Side-chain swaps in a nanobody against a DUF4176 protein

The starting design is a 117-residue nanobody (VHH) that sets all three CDR loops against a DUF4176 domain-containing protein from Latilactobacillus fuchuensis. All structures and outcomes here are computed, and none is measured. Numbering runs sequentially along each chain.

Target, possibly one domain of the protein: MEQVAFLPLGSIIILRGTVKKLSIAQRGVQLPSEDDGAPRYFDYGAILYPEGLVEDQLVYFNHEQILKVIFEGYRDEDDALIVGELNRILKTLDEDGAPDPFASLREE

Starting design: QVQLVESGGGLVQAGDSLRLSCAASGRTDGLQAMGWFRQAPGKERERVASIRLATGRRDYADSVKGRFTISRDNAKRTLYLQMNTLKPEDTAVYYCAAMLAVEWAYWGQGTQVTVSS

This is the structural model for those sequences.
Amino acid sequence: MEQVAFLPLGSIIILRGTVKKLSIAQRGVQLPSEDDGAPRYFDYGAILYPEGLVEDQLVYFNHEQILKVIFEGYRDEDDALIVGELNRILKTLDEDGAPDPFASLREE
Amino acid sequence: QVQLVESGGGLVQAGDSLRLSCAASGRTDGLQAMGWFRQAPGKERERVASIRLATGRRDYADSVKGRFTISRDNAKRTLYLQMNTLKPEDTAVYYCAAMLAVEWAYWGQGTQVTVSS
Repeated sequence: MEQVAFLPLGSIIILRGTVKKLSIAQRGVQLPSEDDGAPRYFDYGAILYPEGLVEDQLVYFNHEQILKVIFEGYRDEDDALIVGELNRILKTLDEDGAPDPFASLREE
Repeated sequence: QVQLVESGGGLVQAGDSLRLSCAASGRTDGLQAMGWFRQAPGKERERVASIRLATGRRDYADSVKGRFTISRDNAKRTLYLQMNTLKPEDTAVYYCAAMLAVEWAYWGQGTQVTVSS
């Protein structure tokens, strides 16, 4: 089972294939699908930096899609407990279902 | 890099239906949305319909609501546009597009749709 080194909330990152900065706002996100019925899992949901949340739209992606971490957010013991729980849940998701194949890393 | 290839365009009569397809290939990770745009001669390109890939949420231009339906087949990596009750005003080159992060970064070559009266 693969562990994810989840970045803290508020981390600022750049995804592969773009130069737009994003700020991590959600971790371990499971979204219902309106058209294929299967829920979809993403390591992160992010908002635009510095614009913030625009029209209730988040950018969803997995850890391997991150090109650069510009700023690592605040970490403490509470964050560590949540990261542990997220990885426990992720292990369960791998046994019961697969991540969205559209979330595969982009090849350069 | 994502490649998008449209198909299904053609010449039809007003009132007819037509279904466009867009095949996506390459690395699709990080795509946030896909959509259909169109451009008639002398006019600016406009968004016709889009779908958020994470949620399946759909959005349509007012001019096509109730007549056009966007859909996808994730297993085939294919986006569809079902166009019903076509009007001469729908005549345009139709483009498939994909959004990376917040920009419509990838575009197909376009397929011509011509609706005669």

In CDR1, D29 lies against target Q65, while Q32 touches target V59 and hydrogen-bonds to the Y60 backbone. In CDR2, R52 hydrogen-bonds to target Q57 and L58, A54 rests on target F42 and Y60, and T55 and R57 hold target E34 by a backbone bond and a salt bridge. In CDR3, L100, A101 and V102 meet target G17, T18 and L48, respectively. Framework R72 pairs with target D35. All swaps are in the binder.

1. With D29Y/R57L, predicted affinity decreases. The model finds no reliable placement for this variant, so its contacts cannot be read. Leucine at CDR2 position 57 cannot keep the salt bridge to target E34, and tyrosine adds bulk in CDR1 beside target Q65. Either could matter, and the starting design stays.

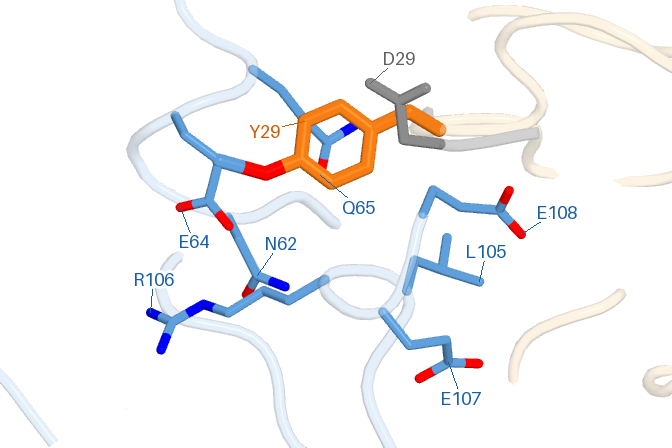
Close-up of D29Y near target N62, E64 and Q65, with the old side chain gray, the new one orange and target residues blue. These views use one predicted model apiece and draw its polar contacts as dashes; some don't hold up in repeat predictions, and the text doesn't count them.

2. A101F/E103D, both in CDR3, is predicted to bind better and becomes the best design so far. Alanine reached only target T18, whereas the ring also covers L15, V59, F61 and Q65. Binder D103 hydrogen-bonds to target T18, where glutamate had no lasting contact. The binder shifts, giving up its bonds to target E34. Burying a largely greasy patch plausibly outweighs that loss, though either swap may contribute.

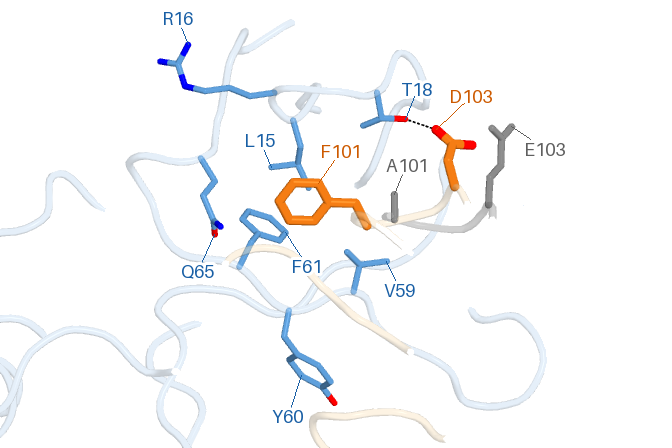
A101F/E103D with target L15, T18, V59, F61 and Q65.

3. G30L/F101L is less likely to bind, by the model, and is dropped. In CDR1, L30 reaches target L15, which glycine did not. But as the pose moves, binder L101 keeps target T18 and V59, picks up K20, and leaves L15, F61 and Q65. Leucine may cover this surface less well than a ring.

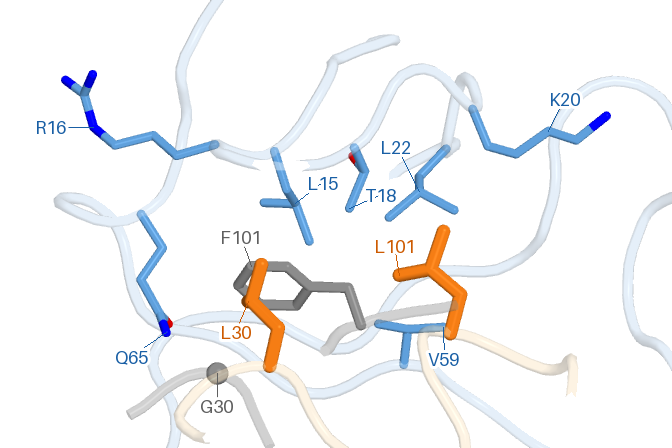
G30L/F101L with target L15, T18, K20 and V59.

4. Predicted affinity decreases sharply with T28W/Q32Y, and the variant is discarded. Binder T28 had bonded to target D100 and touched target P101 and F102, while binder Q32 bonded to the target Y60 backbone. No dependable pose emerges, perhaps because CDR1 lacks room for these large aromatics.

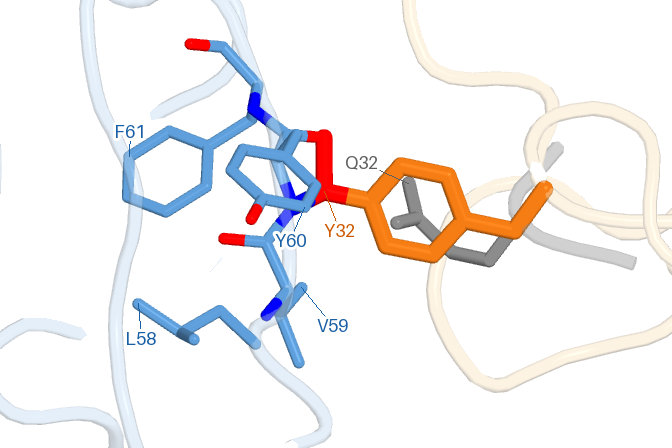
Q32Y with target L58, V59, Y60 and F61.

5. R57K/V102F is more likely to bind, by the model, and is carried forward. Binder V102 had been touching target K20. In a shifted pose, F102 lies on target L48, V54 and Q57, a mostly nonpolar site that should suit a ring. Binder K57 rests against target E34, replacing arginine's bond to the E55 backbone, and binder D29 gains a hydrogen bond to target Q65. The two swaps' contributions cannot be separated.

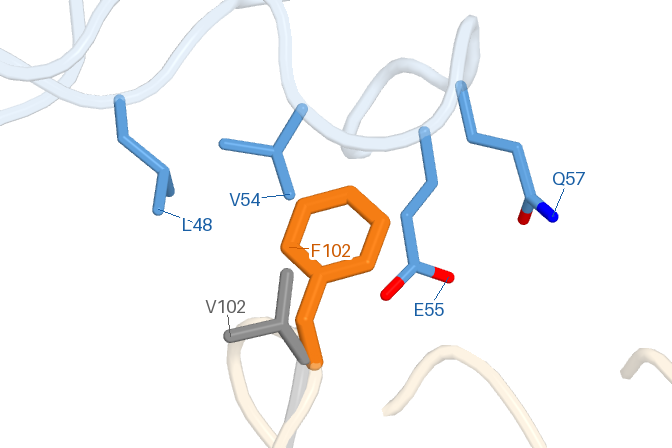
V102F with target L48, V54, E55 and Q57, the old binder laid onto the new pose.

6. D29E/T55K is predicted to bind much worse and is set aside. Binder D29 had bonded to target Q65 and touched R16, and binder T55 sat on target L31 with its backbone bonded to E34. The model cannot place the variant with confidence. Longer side chains may disturb these close fits, even though glutamate keeps aspartate's charge.

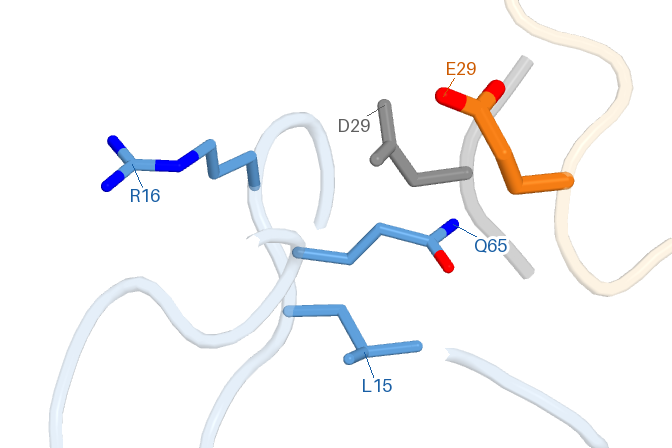
D29E with target L15, R16 and Q65.

7. With G30L/L100Q, predicted affinity increases, giving a new best design so far. Glycine only grazed the target, while L30 settles on target L15. Binder position 100 has no stable contact before or after. As the pose adjusts, binder R27 exchanges a like-charge approach to target R16 for a bond to its backbone, and binder F102 extends onto target L58 and V59. G30L also appeared in variant 3, which suggests that F101L was the liability there.

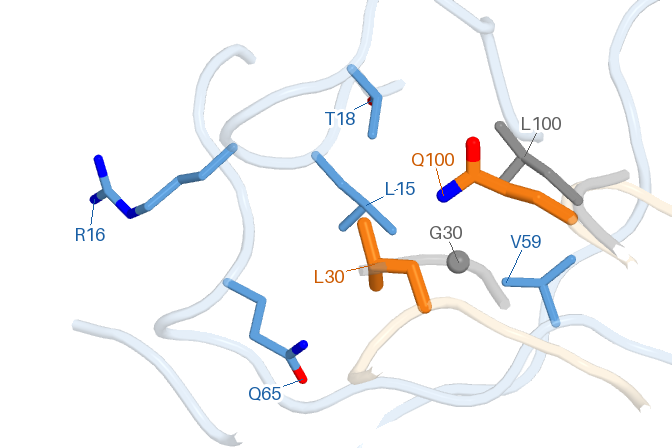
G30L/L100Q with target L15, R16, T18 and V59.

8. Reverting two CDR3 residues with F102V/D103E gives a variant predicted to bind worse, so it is not kept. Valine still meets target L48, V54 and Q57 and adds E55, but loses L58 and V59. Neither acid at binder position 103 holds a steady contact, so reduced nonpolar coverage is the likelier cause.

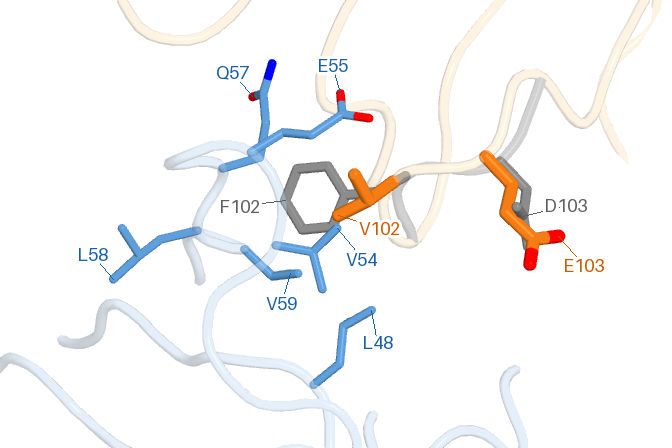
F102V/D103E with target L48, V54, Q57, L58 and V59.

9. L53T/F101N is far less likely to bind, by the model, and is dropped. In CDR2, L53 only brushed target R40, but binder F101 by now spans target T18, K20, L22, L48 and V59. No trustworthy pose remains. A small polar amide is probably a poor match for that patch, although L53T may share the blame.

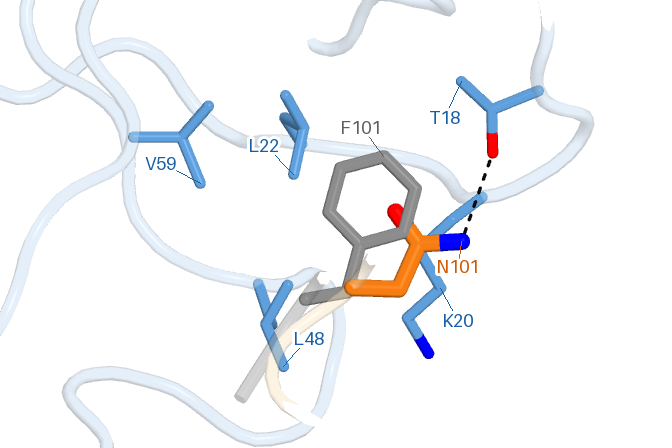
F101N with target T18, K20, L22, L48 and V59.

10. Predicted affinity decreases steeply for R52N/F101A, leaving the best design so far unchanged. Binder R52 lay against target Q57, while the shorter asparagine makes no lasting contact. Alanine keeps target T18 and K20 but loses L22, L48 and V59, and the binder moves. The lost partners of position 101 are all hydrophobic, suggesting that the ring served as an anchor.

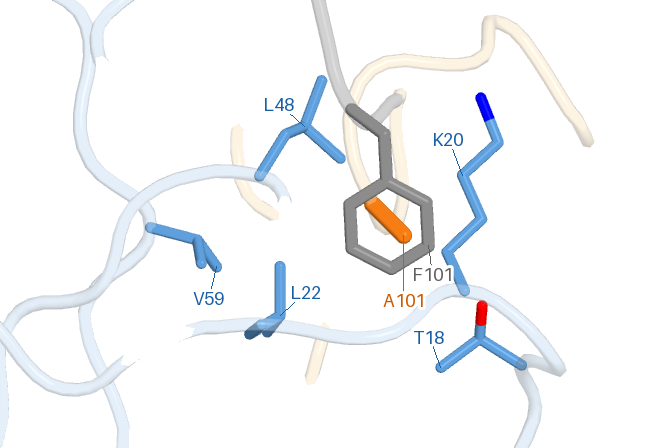
F101A with target T18, K20, L22, L48 and V59.

11. F101L/F102M is predicted to bind worse and is not adopted. Methionine touches the same target residues as binder F102 did, and leucine loses only target L48. Binder A54 trades target Y60 for F42. These small differences explain little, though flat, rigid rings may pack more fully than flexible aliphatic chains.

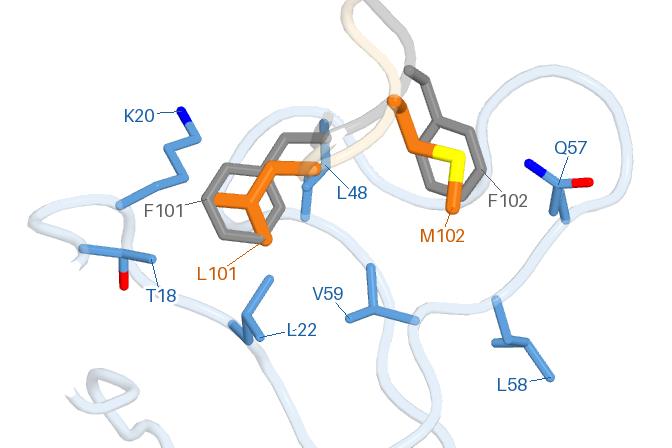
F101L/F102M with target T18, L22, L48, L58 and V59.

12. For T28I/F102L, predicted affinity decreases greatly, and the variant is rejected. Binder position 28 has no steady partner with either side chain. Leucine at 102 keeps target L48, V54 and Q57 but lets go of L58 and V59, and binder L30 leaves target L15. Lost hydrophobic contact fits the direction of the change but does not clearly explain its size.

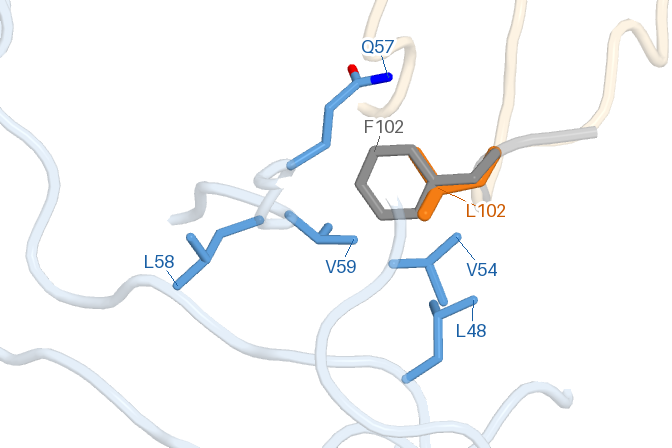
F102L with target L48, V54, Q57, L58 and V59.

13. T28W/F101L is predicted to bind far worse and is discarded. Binder T28 had no stable contact to lose, whereas F101 covered the patch around target L22 and V59. The model settles on no convincing pose. F101L still allowed one in variants 3 and 11, and T28W also lacked one in variant 4, which casts suspicion on the tryptophan.

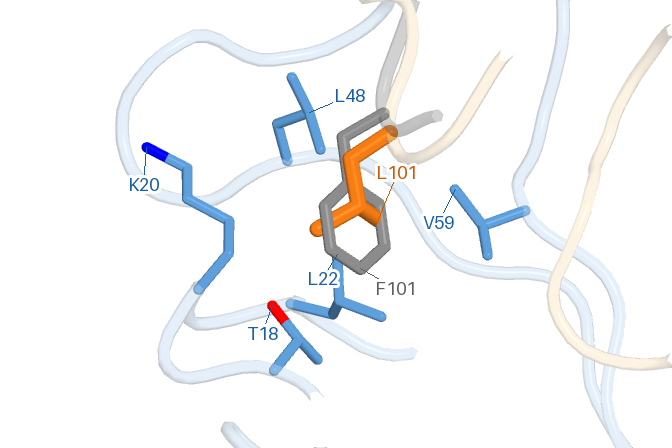
F101L with target T18, K20, L22, L48 and V59.

14. By the model, F101L/F102P is much less likely to bind, and it is not kept. Both rings that shared target L48 and V59 are gone, and the binder's placement becomes uncertain. Variant 11 held a pose with methionine beside the same leucine, so proline may be too short or may distort CDR3.

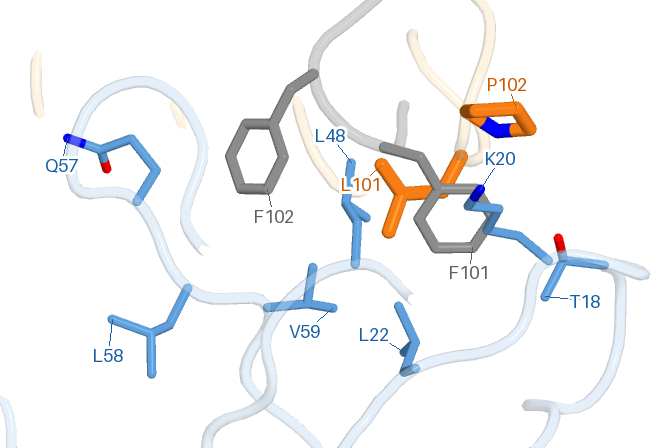
F101L/F102P with target T18, L22, L48, L58 and V59.

15. L53M/R58K, both in CDR2, is predicted to bind better and becomes the best design so far. Where leucine skimmed target R40, M53 hydrogen-bonds to it through its own backbone. Binder K58 only grazes target D35, much as arginine grazed E34 and D35. Since the new bond does not use the methionine side chain, the gain may reflect a subtle settling of the loop.

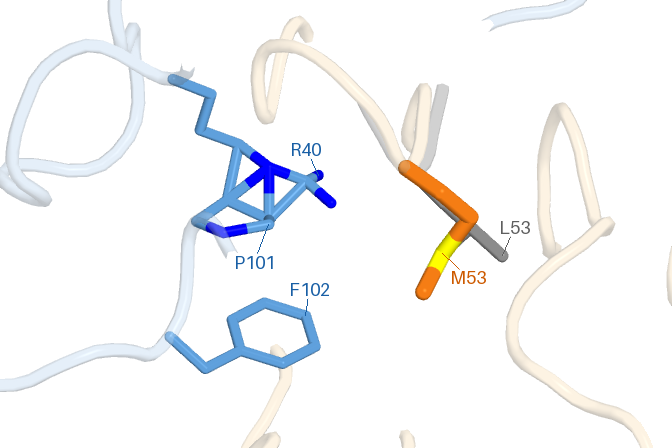
L53M with target R40, P101 and F102.

16. With D29Y/F102N, predicted affinity decreases markedly, and the variant is dropped. Tyrosine trades aspartate's hydrogen bond to target Q65 for simple contact and a bond to the target R16 backbone. Asparagine retains only target L48 from the ring's broad footprint, and binder R52 loses a salt bridge to target D56. Uncovering the hydrophobic site is probably costly, though D29Y may contribute.

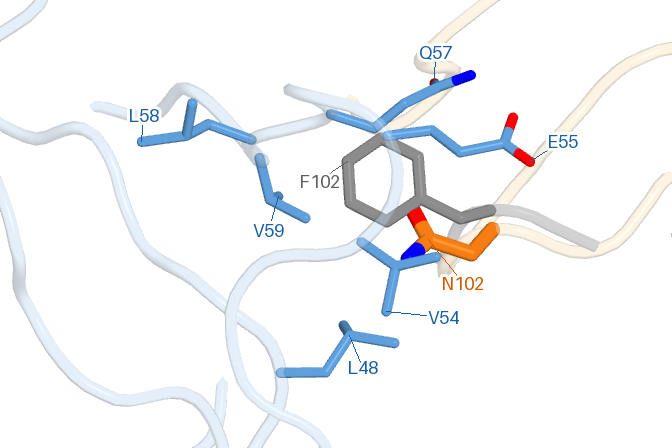
F102N with target L48, V54, Q57, L58 and V59.

The overall best is variant 15, which carries G30L/L53M/R57K/R58K/L100Q/A101F/V102F/E103D. It is predicted to bind far better than the start, with moderate confidence in the modelled interface.

Final design: QVQLVESGGGLVQAGDSLRLSCAASGRTDLLQAMGWFRQAPGKERERVASIRMATGKKDYADSVKGRFTISRDNAKRTLYLQMNTLKPEDTAVYYCAAMQFFDWAYWGQGTQVTVSS

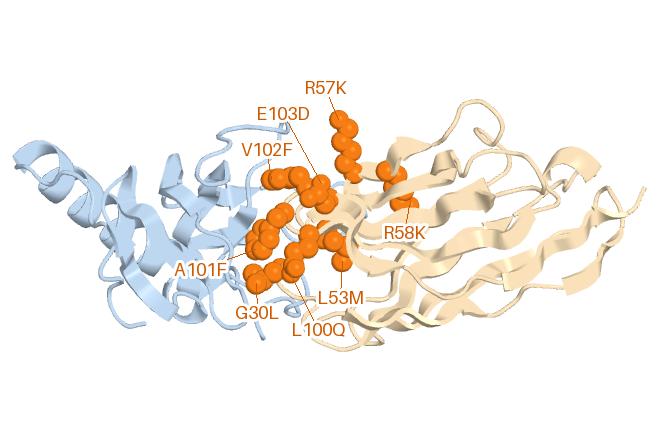
The whole final complex, with the target pale blue, the binder pale orange and side chains that differ from the start as orange spheres.

Against this target, the predictions favor adjacent phenylalanines in CDR3: binder F101 over target T18, K20 and L22, and binder F102 over target V54, Q57 and L58, with both reaching L48 and V59. Every variant that replaces either ring fares worse, even with another hydrophobic residue, although each also carries a second swap.

Around this core, the favored CDR1 has a leucine at 30 on target L15, a short hydrogen-bonding aspartate at 29 for target Q65, and R27 bonded to the target R16 backbone. In CDR2, binder M53 and A54 offer their backbones to target R40, and T55 offers its backbone to target E34. Basic side chains face the target's acidic loops, with binder R52 at D56, K57 at E34 and framework R72 at D35. The predictions argue against small, polar or proline residues at binder positions 101 and 102 and, more tentatively, against extra bulk at 28, 29, 32 and 55.